Nanobody substitutions at a loop-and-helix site on a flavin reductase

One arginine stands out at this site. It sits in a target loop beside two cysteines and a glycine, a charged residue among mostly uncharged neighbors, and an aspartate of the binder pairs with it. The target is a flavin reductase from Micromonospora, possibly one domain of it; the binder is a nanobody, a single antibody domain. Every structure and binding effect here is computed, not measured.

Target sequence: MVPADDRRRGACGRTAAPLMPHANPHLPVRPIWLCRACGHPWPCGAARLTLLVEYRGNRTALLIYLATLKEEAAAQLTELTPATPPVNLTDRFLAWARARG
Starting nanobody: QVQLQESGGGLVQAGGSLRLSCAASGRTSSILLMGWFRQAPGKEREFVAAVLWSTGSTYNADSVKGRFTISRDNAKNTVSLQMNSLKPEDTAVYYCAAIPEESGPFSGWDYWGQGTQVTVSS

Co-folded model of the target and the binder:
Amino acid sequence: MVPADDRRRGACGRTAAPLMPHANPHLPVRPIWLCRACGHPWPCGAARLTLLVEYRGNRTALLIYLATLKEEAAAQLTELTPATPPVNLTDRFLAWARARG
Amino acid sequence: QVQLQESGGGLVQAGGSLRLSCAASGRTSSILLMGWFRQAPGKEREFVAAVLWSTGSTYNADSVKGRFTISRDNAKNTVSLQMNSLKPEDTAVYYCAAIPEESGPFSGWDYWGQGTQVTVSS
């Protein structure tokens, strides 16, 4: 399974690269782990959909990847707020991907 | 409970500048992050900029990078958004928002202002 999938770029599976390069990539802003496009906690709804498409047929690889990111986020968020450590990161990072199976 | 109040909106010509302010009041004892969002007519609300209270680190949306600067006033639970080189596409209602530490770090934006209109004419 390839994580990147050209189908996300429009109705046609092949297009010349558009000159609109600022698609809104829904990627995390470290160390705060908010989405750089929409500002919601990452993975935001759009990021979840992109990941499900990229990892279709390979849920195990997606879960391993998300578990790695969860551990990184736990460390970074704990450092930002040591008196109030992050909670429910397993639900935030993993539960929505497990339910797809 | 936290109340947020924006000020500084108005009408400005393209290429001009405005400075928005947002003051927090009420139970403000542990604001973790403050920031700005905007919503143009017929569009979804989008992230503009945020500042982390503990470090002063700032984060900007790509669409405003290099033109908008968020800053904080350490003494007053206040953030400002300096908006330079304004374009008609920046026309929107601008909302201040806050994440308090008590809600769990970065779990969501719990507090929102009423919004202030910014209109950029050509």

Numbering runs sequentially along each chain, not by an antibody scheme. The arginine is target Arg36, held in a salt bridge by binder Asp62. Around it, binder Phe37 and Phe47 cover target Cys38 and Gly39, and Trp109 lies against Leu34 while its side chain hydrogen-bonds to the backbone of Gly39. Tyr59 meets target Val29, Pro31 and Ile32. Phe106 reaches Ile32, Leu77 and Leu80, and Leu52 also touches Leu80. Each design below alters the working design, the best one so far.

1. True or false: the Ile99Ala/Trp109Arg variant, with both substitutions in CDR3, binds the target less tightly than the starting design does.
Prediction: True; it binds far less tightly, and the starting design stays. Ile99 made only slight contact with target Leu34, while Trp109 covered Leu34 and hydrogen-bonded to Gly39. With Ala99 and Arg109 the model no longer places the complex reliably, so no new contacts can be read. Arginine's charge probably suits the greasy surface of Leu34 poorly, though the pair does not separate the two effects.

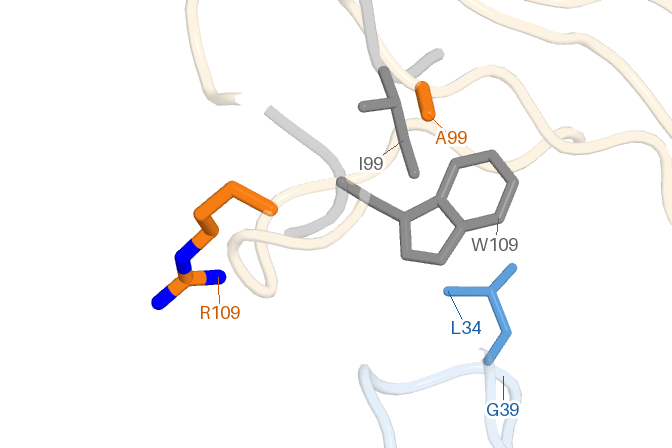
Ile99Ala/Trp109Arg near target Leu34 and Gly39, with the old side chains gray, the new ones orange and the target's residues blue. Throughout, dashed lines are the polar contacts of just the one model drawn; a bond that most other predictions lack is treated as absent in the text.

2. I only have budget for variants that improve binding. Does Ser54Asn (CDR2)/Pro105Phe (CDR3) qualify?
Prediction: It doesn't; binding is about level, and the working design is unchanged. Residue 54 has no steady target contact before or after. Pro105 touched target Thr81, Thr84, Pro85 and Pro86; Phe105 instead covers Ile32, Leu34 and Leu77, and its backbone hydrogen-bonds to Arg92. The pose shifts, however: Phe106 gives up Ile32 and Leu77, and Glu101 gives up Thr84. The gains and losses may roughly cancel.

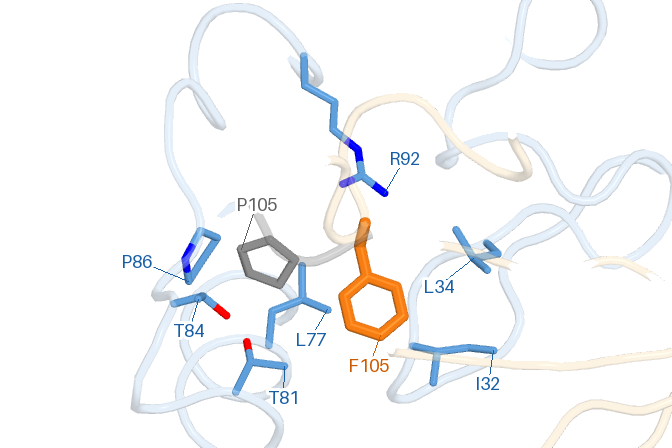
Pro105Phe, with target residues including Ile32, Leu34, Leu77 and Arg92.

3. How does Ser29Phe/Pro105Phe/Phe106Gly look for binding, with the first substitution in CDR1 and the others in CDR3?
Prediction: Promising; binding improves, and all three substitutions are carried forward. Phe105 now covers target Ile32, Leu77 and Leu80, the same three residues Phe106 held before. Gly106 keeps only light contact with Pro41 and Arg92, and the old backbone hydrogen bond to Arg92 goes. Phe47 gains Arg36, Glu101 loses Thr84, and residue 29 touches nothing steadily. One aromatic ring may fill this greasy patch better than two competing for it, but the three substitutions are not tested apart.

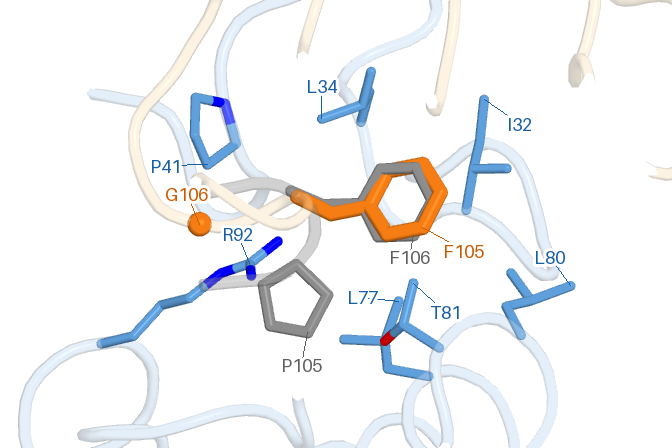
Pro105Phe/Phe106Gly, with target residues including Ile32, Leu77, Leu80 and Arg92.

4. I'd be much obliged if you could tell me whether Tyr59Phe (CDR2)/Ser107Pro (CDR3) improves the affinity of this binder for the target.
Prediction: No, affinity drops sharply, and the working design stands. Phe59 keeps target Val29 and Ile32 but loses Pro31. Residue 107 grazes Pro41 as either serine or proline. Phenylalanine lacks tyrosine's polar hydroxyl, which may matter here, but the new proline could equally be to blame.

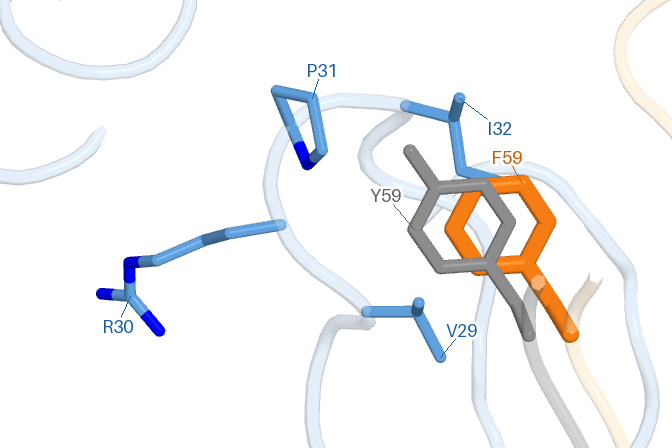
Tyr59Phe beside target Val29, Arg30, Pro31 and Ile32.

5. Would the Leu32Phe/Phe105Arg/Ser107Tyr variant, with one substitution in CDR1 and two in CDR3, bind the target less well than the working design?
Prediction: Yes, less well, so nothing is carried forward. Phe32 extends from a light touch on target Thr81 to contact with Leu77, Leu80 and Thr81, and Tyr107 reaches Arg92. But Arg105 has no steady contact where Phe105 covered Ile32, Leu77 and Leu80. The pose also shifts, and Phe47 loses Arg36 and its backbone hydrogen bond with Ala37. A charged side chain is probably a poor replacement for a greasy one at 105.

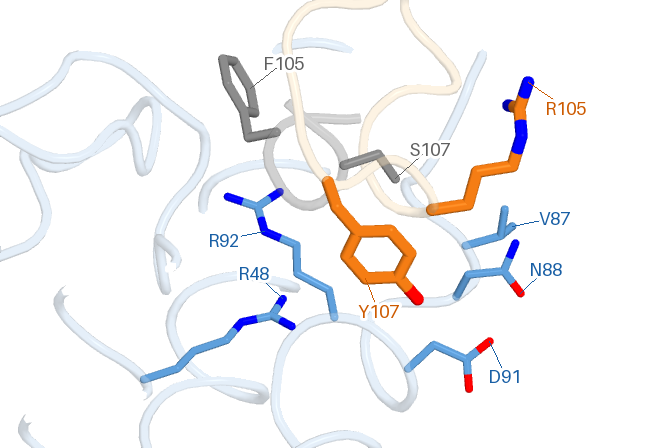
Phe105Arg/Ser107Tyr, with target residues including Val87, Asn88 and Arg92.

6. Is binding to the target preserved, improved, or reduced following Leu32Thr (CDR1)/Tyr59Trp (CDR2)/Ser107Phe (CDR3)?
Prediction: Preserved, with no gain to carry forward. Thr32 loses the light touch on target Thr81. Trp59 keeps Ile32 but not Val29 or Pro31, and Phe107 only grazes Pro41 and Asn88. In a shifted pose, binder Leu33 gains Ile32 and Leu34 while Phe47 loses Arg36. Tryptophan, like tyrosine, is aromatic with a polar group, which may be why it is tolerated at 59 in this combination.

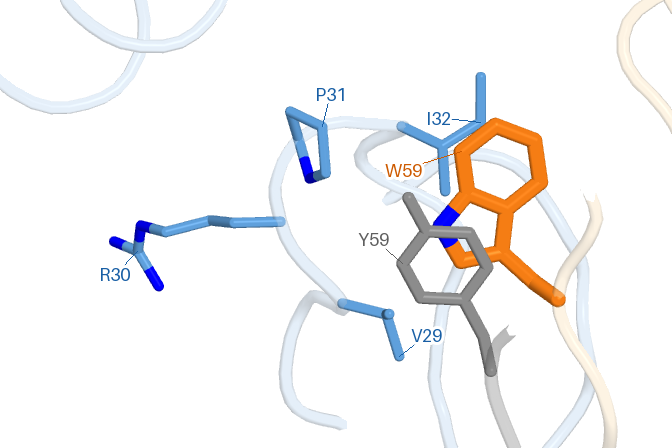
Tyr59Trp beside target Val29, Arg30, Pro31 and Ile32.

7. True or false: the Leu32Thr (CDR1)/Trp109Leu (CDR3) variant binds the target less tightly than the working design does.
Prediction: False; binding is roughly equal, and the working design is kept. Leu109 still covers target Leu34, touches Gly39 and forms a backbone-to-backbone hydrogen bond there, replacing the one from tryptophan's side chain. Thr32 has no steady contact. The pose shifts enough to break the Asp62 salt bridge with Arg36, yet the prediction holds level. Leucine is smaller than tryptophan but still greasy, which plausibly suits Leu34.

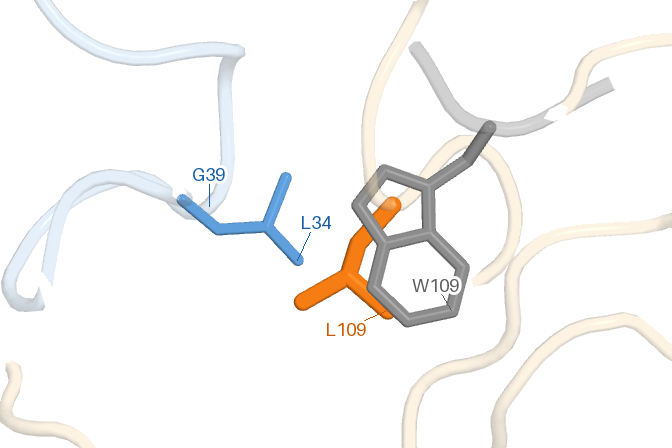
Trp109Leu near target Leu34 and Gly39.

8. I only have budget for variants that improve binding. Does Tyr59Leu (CDR2)/Glu101Trp (CDR3) qualify?
Prediction: It doesn't; binding goes down by a large margin, and neither substitution is kept. Leu59 trades target Pro31 for Leu34 while holding Val29 and Ile32, and Trp101 makes fuller contact with Thr81 and Thr84. Elsewhere Phe37 loses Gly39, and Phe47 loses Arg36 and its hydrogen bond with Ala37. Leucine has neither tyrosine's ring nor its polar group, a possible cost at 59, though Trp101 may share the blame.

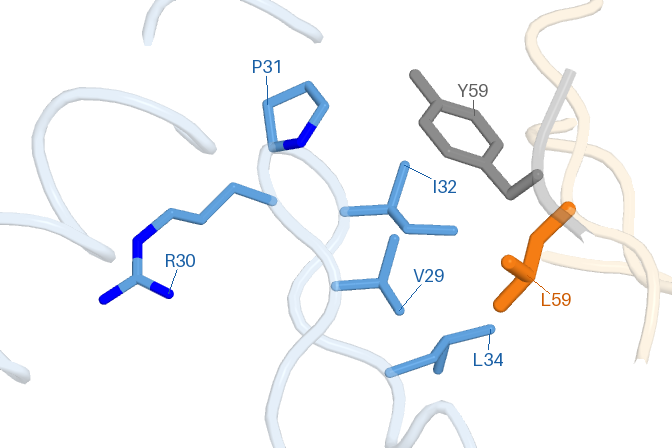
Tyr59Leu, with target residues including Val29, Pro31, Ile32 and Leu34.

9. How does Pro100Leu/Phe105Pro, both in CDR3, look for binding?
Prediction: Poor; binding deteriorates greatly, and the working design remains. Residue 100 has no steady target contact as proline or leucine. Pro105 holds only target Leu77, where Phe105 also covered Ile32 and Leu80. Phe47 loses Arg36 as well. Proline is smaller than phenylalanine and probably leaves part of the greasy patch uncovered.

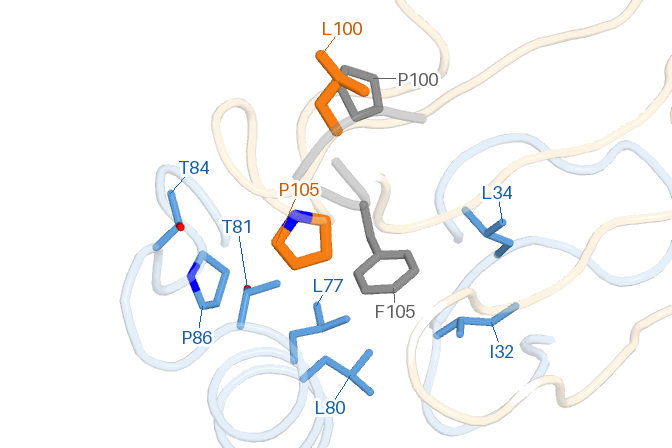
Pro100Leu/Phe105Pro, with target residues including Ile32, Leu77 and Leu80.

10. I'd be much obliged if you could tell me whether Leu52Thr/Tyr59Lys/Glu101Lys improves the affinity of this binder for the target. The first two substitutions are in CDR2, the last in CDR3.
Prediction: No, affinity drops heavily, and none of the three is adopted. Before, Leu52 lightly touched target Leu80, Tyr59 covered Val29, Pro31 and Ile32, and Glu101 lightly touched Thr84. Afterward the model gives no trustworthy placement to read contacts from. Lysine's charge is a likely poor match for the greasy patch under residue 59, but the three effects are not separated.

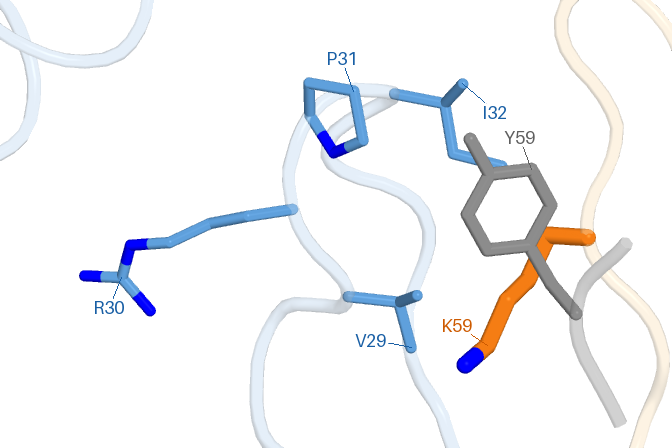
Tyr59Lys beside target Val29, Arg30, Pro31 and Ile32.

11. Would the Tyr59Glu (CDR2)/Glu101Arg (CDR3) variant bind the target less well than the working design?
Prediction: Yes, much less well, and the working design stands. Tyr59's contacts with target Val29, Pro31 and Ile32 and Glu101's light touch on Thr84 cannot be traced in the variant, because its placement is unreliable. Glu59 puts a negative charge where the neighbors are greasy, a plausible cost that Arg101 may add to.

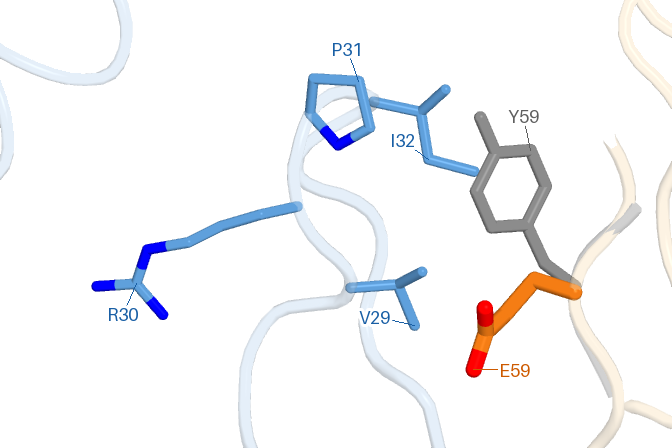
Tyr59Glu beside target Val29, Arg30, Pro31 and Ile32.

12. Is binding to the target preserved, improved, or reduced following Leu52Tyr (CDR2)/Phe105Leu (CDR3)?
Prediction: Reduced, so both substitutions are dropped. Tyr52 looks busy: it covers target Ile32, Leu77, Leu80 and Thr81, and its side chain hydrogen-bonds to the backbone of Ile32. Leu105, though, keeps only Leu77. With the pose shifted, Tyr59 loses Pro31 and Phe47 loses Arg36. Leucine is smaller than phenylalanine, which may explain its thinner coverage at 105; the added contacts at 52 do not make up the difference.

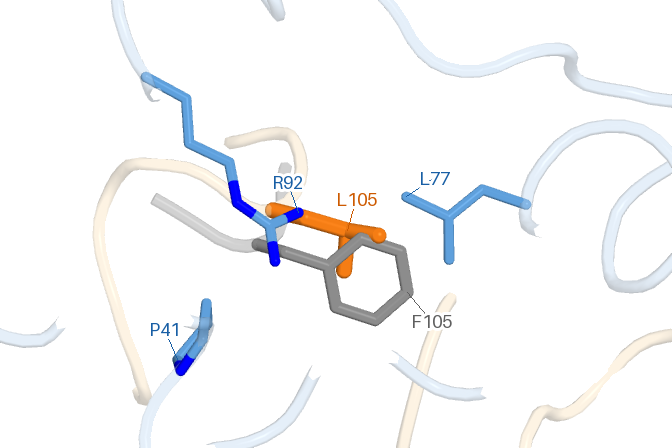
Phe105Leu, with target Pro41, Leu77 and Arg92.

13. True or false: the Leu52Phe (CDR2)/Phe105Pro (CDR3)/Gly106Glu (CDR3) variant binds the target less tightly than the working design does.
Prediction: True, it binds far less tightly, and the working design is retained. Phe105's contacts with target Ile32, Leu77 and Leu80 can no longer be confirmed, nor can any contact for Phe52 or Glu106, since the complex is not placed dependably. Glu106 might have been expected to attract nearby Arg92, but no such pairing can be read. Swapping phenylalanine's large ring for proline is one likely cost among three changes.

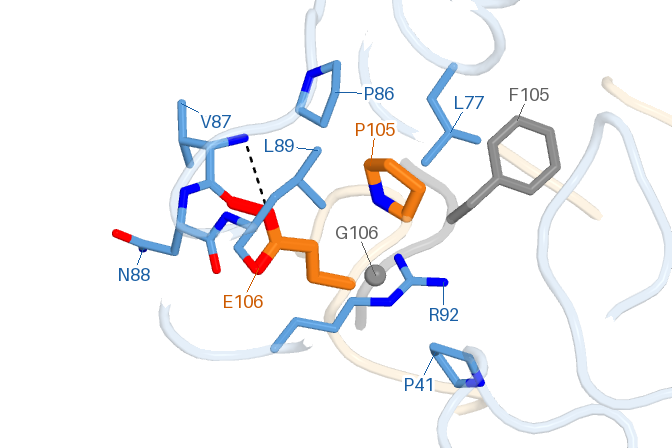
Phe105Pro/Gly106Glu, with target residues including Pro41, Leu77, Asn88 and Arg92.

14. I only have budget for variants that improve binding. Does Pro100Leu/Ser107Lys, both in CDR3, qualify?
Prediction: It qualifies; binding goes up, and both substitutions join the working design. The contacts do not explain why. Leu100 has no steady target contact, just like Pro100, and Lys107 grazes target Pro41 much as Ser107 did. Credit cannot be split between them.

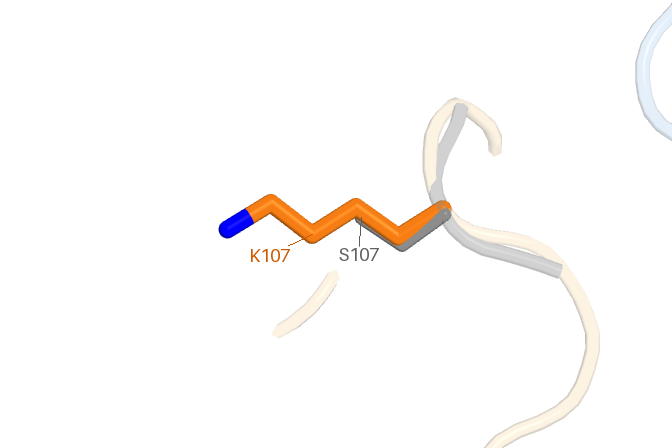
Ser107Lys in CDR3, with no target residue close enough to be drawn.

15. How does Ile99Met/Glu102Pro/Phe105Tyr, all in CDR3, look for binding?
Prediction: Poor; binding falls steeply, and the working design is unchanged. Met99 gains target Leu34 and Pro41, and Pro102 gains Leu77, Thr81, Pro86 and a backbone hydrogen bond to Arg92. But Tyr105 leaves Ile32, Leu34, Leu77 and Leu80 for Val87 and Asn88, and Phe47 loses Arg36 and Ala37. Tyrosine's polar hydroxyl may suit the greasy patch less well than plain phenylalanine, though the other two changes cloud the picture.

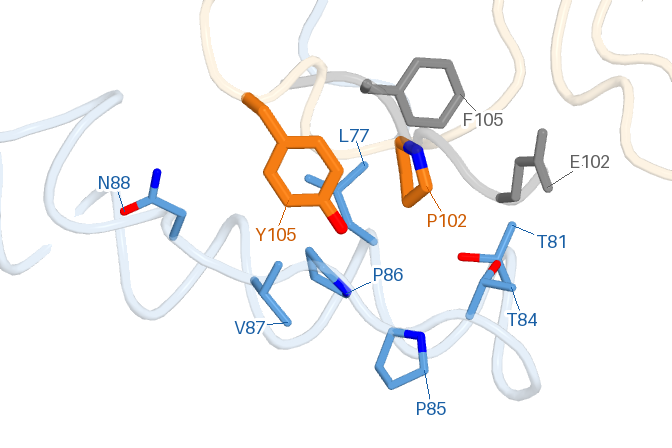
Glu102Pro/Phe105Tyr, with target residues including Leu77, Thr81, Val87 and Asn88.

16. I'd be much obliged if you could tell me whether Glu102Lys/Ser103Tyr, both in CDR3, improves the affinity of this binder for the target.
Prediction: No, affinity drops a long way, and neither substitution is taken up. Lys102 loses a light touch on target Thr84, and Tyr103 makes no steady contact, as Ser103 made none. The Asp62 salt bridge with Arg36 also disappears. Losing that charge pair may contribute, but design 7 lost it at no predicted cost, so the contacts leave much of this drop unexplained.

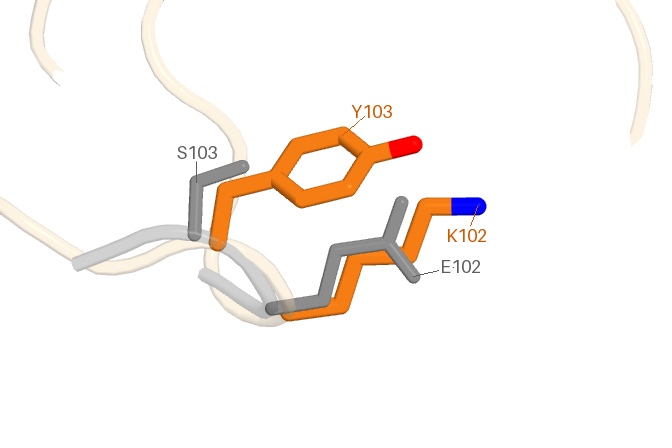
Glu102Lys/Ser103Tyr in CDR3, with no target residue close enough to be drawn.

17. Would the Leu32Phe (CDR1)/Gly108Ala (CDR3) variant bind the target less well than the working design?
Prediction: Yes, far less well, so the working design carries on as before. Phe32 adds target Leu77 to Thr81, and Ala108 grazes Pro41 as Gly108 did. The losses lie elsewhere: Phe47 gives up Arg36 and its hydrogen bond with Ala37, and Asp62 gives up its salt bridge. Both new side chains are larger than the old ones and may push the binder out of place.

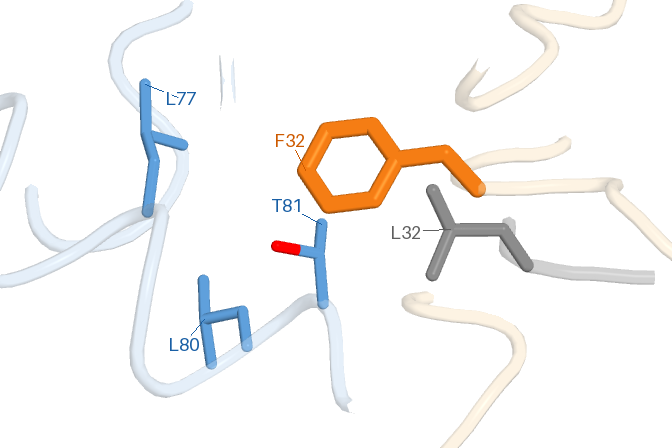
Leu32Phe near target Leu77, Leu80 and Thr81.

18. Is binding to the target preserved, improved, or reduced following Leu32Phe (CDR1)/Gly106Asn (CDR3)?
Prediction: Reduced, and severely; both substitutions are set aside. Asn106 gains a side-chain hydrogen bond to the backbone of target Val87 and contacts with Asn88 and Arg92, while Phe32 adds Leu80 to Thr81. Yet Phe105 loses Ile32, and Phe47 loses Arg36 and Ala37. Asparagine is bulkier than glycine and may disturb neighboring Phe105, though Phe32 could also be responsible.

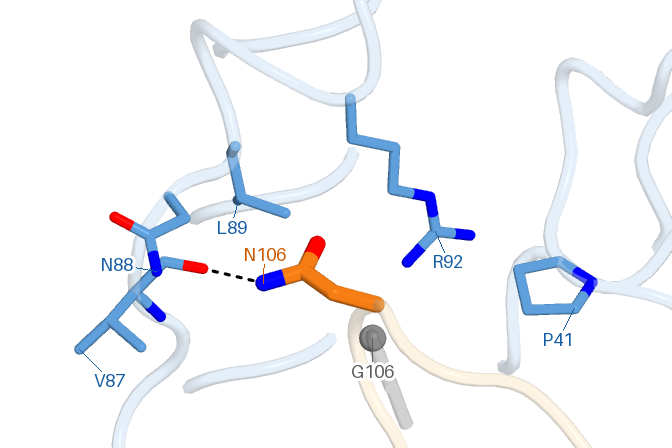
Gly106Asn, with target residues including Val87, Asn88 and Arg92.

19. True or false: the Ser57Asn (CDR2)/Glu101Leu (CDR3) variant binds the target less tightly than the working design does.
Prediction: False; it binds more tightly, and both substitutions are carried forward. On contacts alone this is a surprise. Leu101 loses the backbone hydrogen bond to target Thr84 and only brushes Thr81 and Thr84, and residue 57 has no steady contact before or after. Leucine does remove a negative charge that had no charged partner here, which may help, but Asn57 is not ruled out.

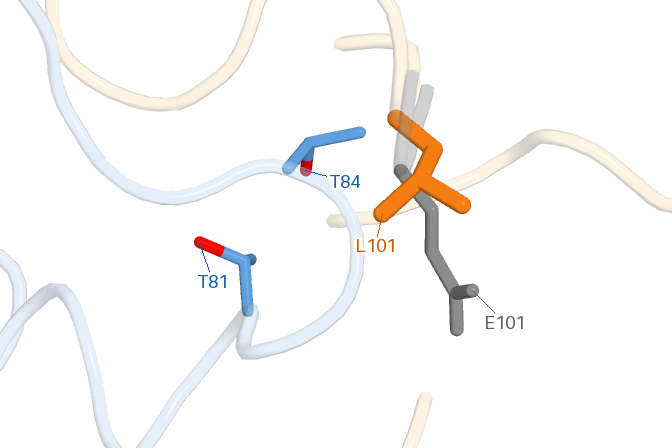
Glu101Leu near target Thr81 and Thr84.

The design carrying this last pair is the best overall. It is predicted to bind far more tightly than the starting nanobody, with a confidently modelled interface. It differs from the start by Ser29Phe, Ser57Asn, Pro100Leu, Glu101Leu, Pro105Phe, Phe106Gly and Ser107Lys.

Final nanobody: QVQLQESGGGLVQAGGSLRLSCAASGRTFSILLMGWFRQAPGKEREFVAAVLWSTGNTYNADSVKGRFTISRDNAKNTVSLQMNSLKPEDTAVYYCAAILLESGFGKGWDYWGQGTQVTVSS

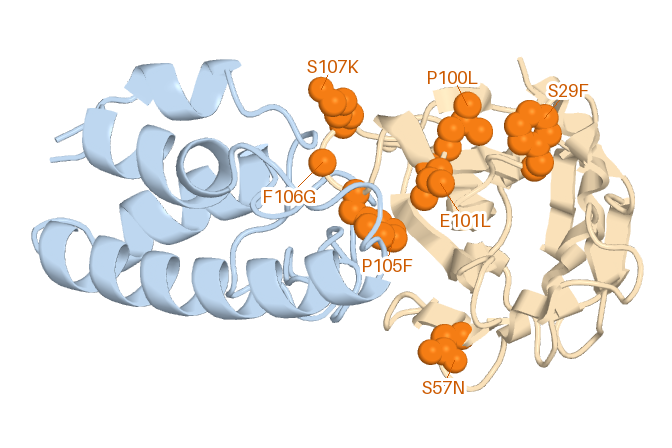
The whole final complex, with the target pale blue, the binder pale orange and the side chains that differ from the start shown as orange spheres.

What does this target want from a binder? The predictions favor a large, greasy aromatic at 105, set over target Ile32, Leu34, Leu77 and Leu80. Phenylalanine is in both improved and level designs, while arginine, leucine, tyrosine and a return to proline all appear in weaker ones, always with other changes. Glycine beside it at 106 looks best; asparagine and glutamate there came with large losses.

At 59, facing Val29, Pro31 and Ile32, they favor tyrosine. Tryptophan held level in one combination, whereas phenylalanine, leucine, lysine and glutamate all sat in much weaker designs. At 109, against Leu34 and Gly39, a greasy side chain seems to be needed: tryptophan is kept, leucine was tolerated, and arginine accompanied a collapse. Leucine at 32 is a sound default, since threonine was tolerated twice and phenylalanine appeared only in weaker designs.

Phe37, Phe47 and Asp62 were never substituted, so their importance is inferred from contacts alone. The Asp62 pairing with Arg36 is worth keeping, though one design lost it and stayed level.

The main things to avoid are charges placed on the greasy patches and bulk added at 106. Extra contacts are not a reliable guide either: several weaker designs gained them, while leucine at 101 and the Leu100/Lys107 pair accompanied gains that contacts do not explain.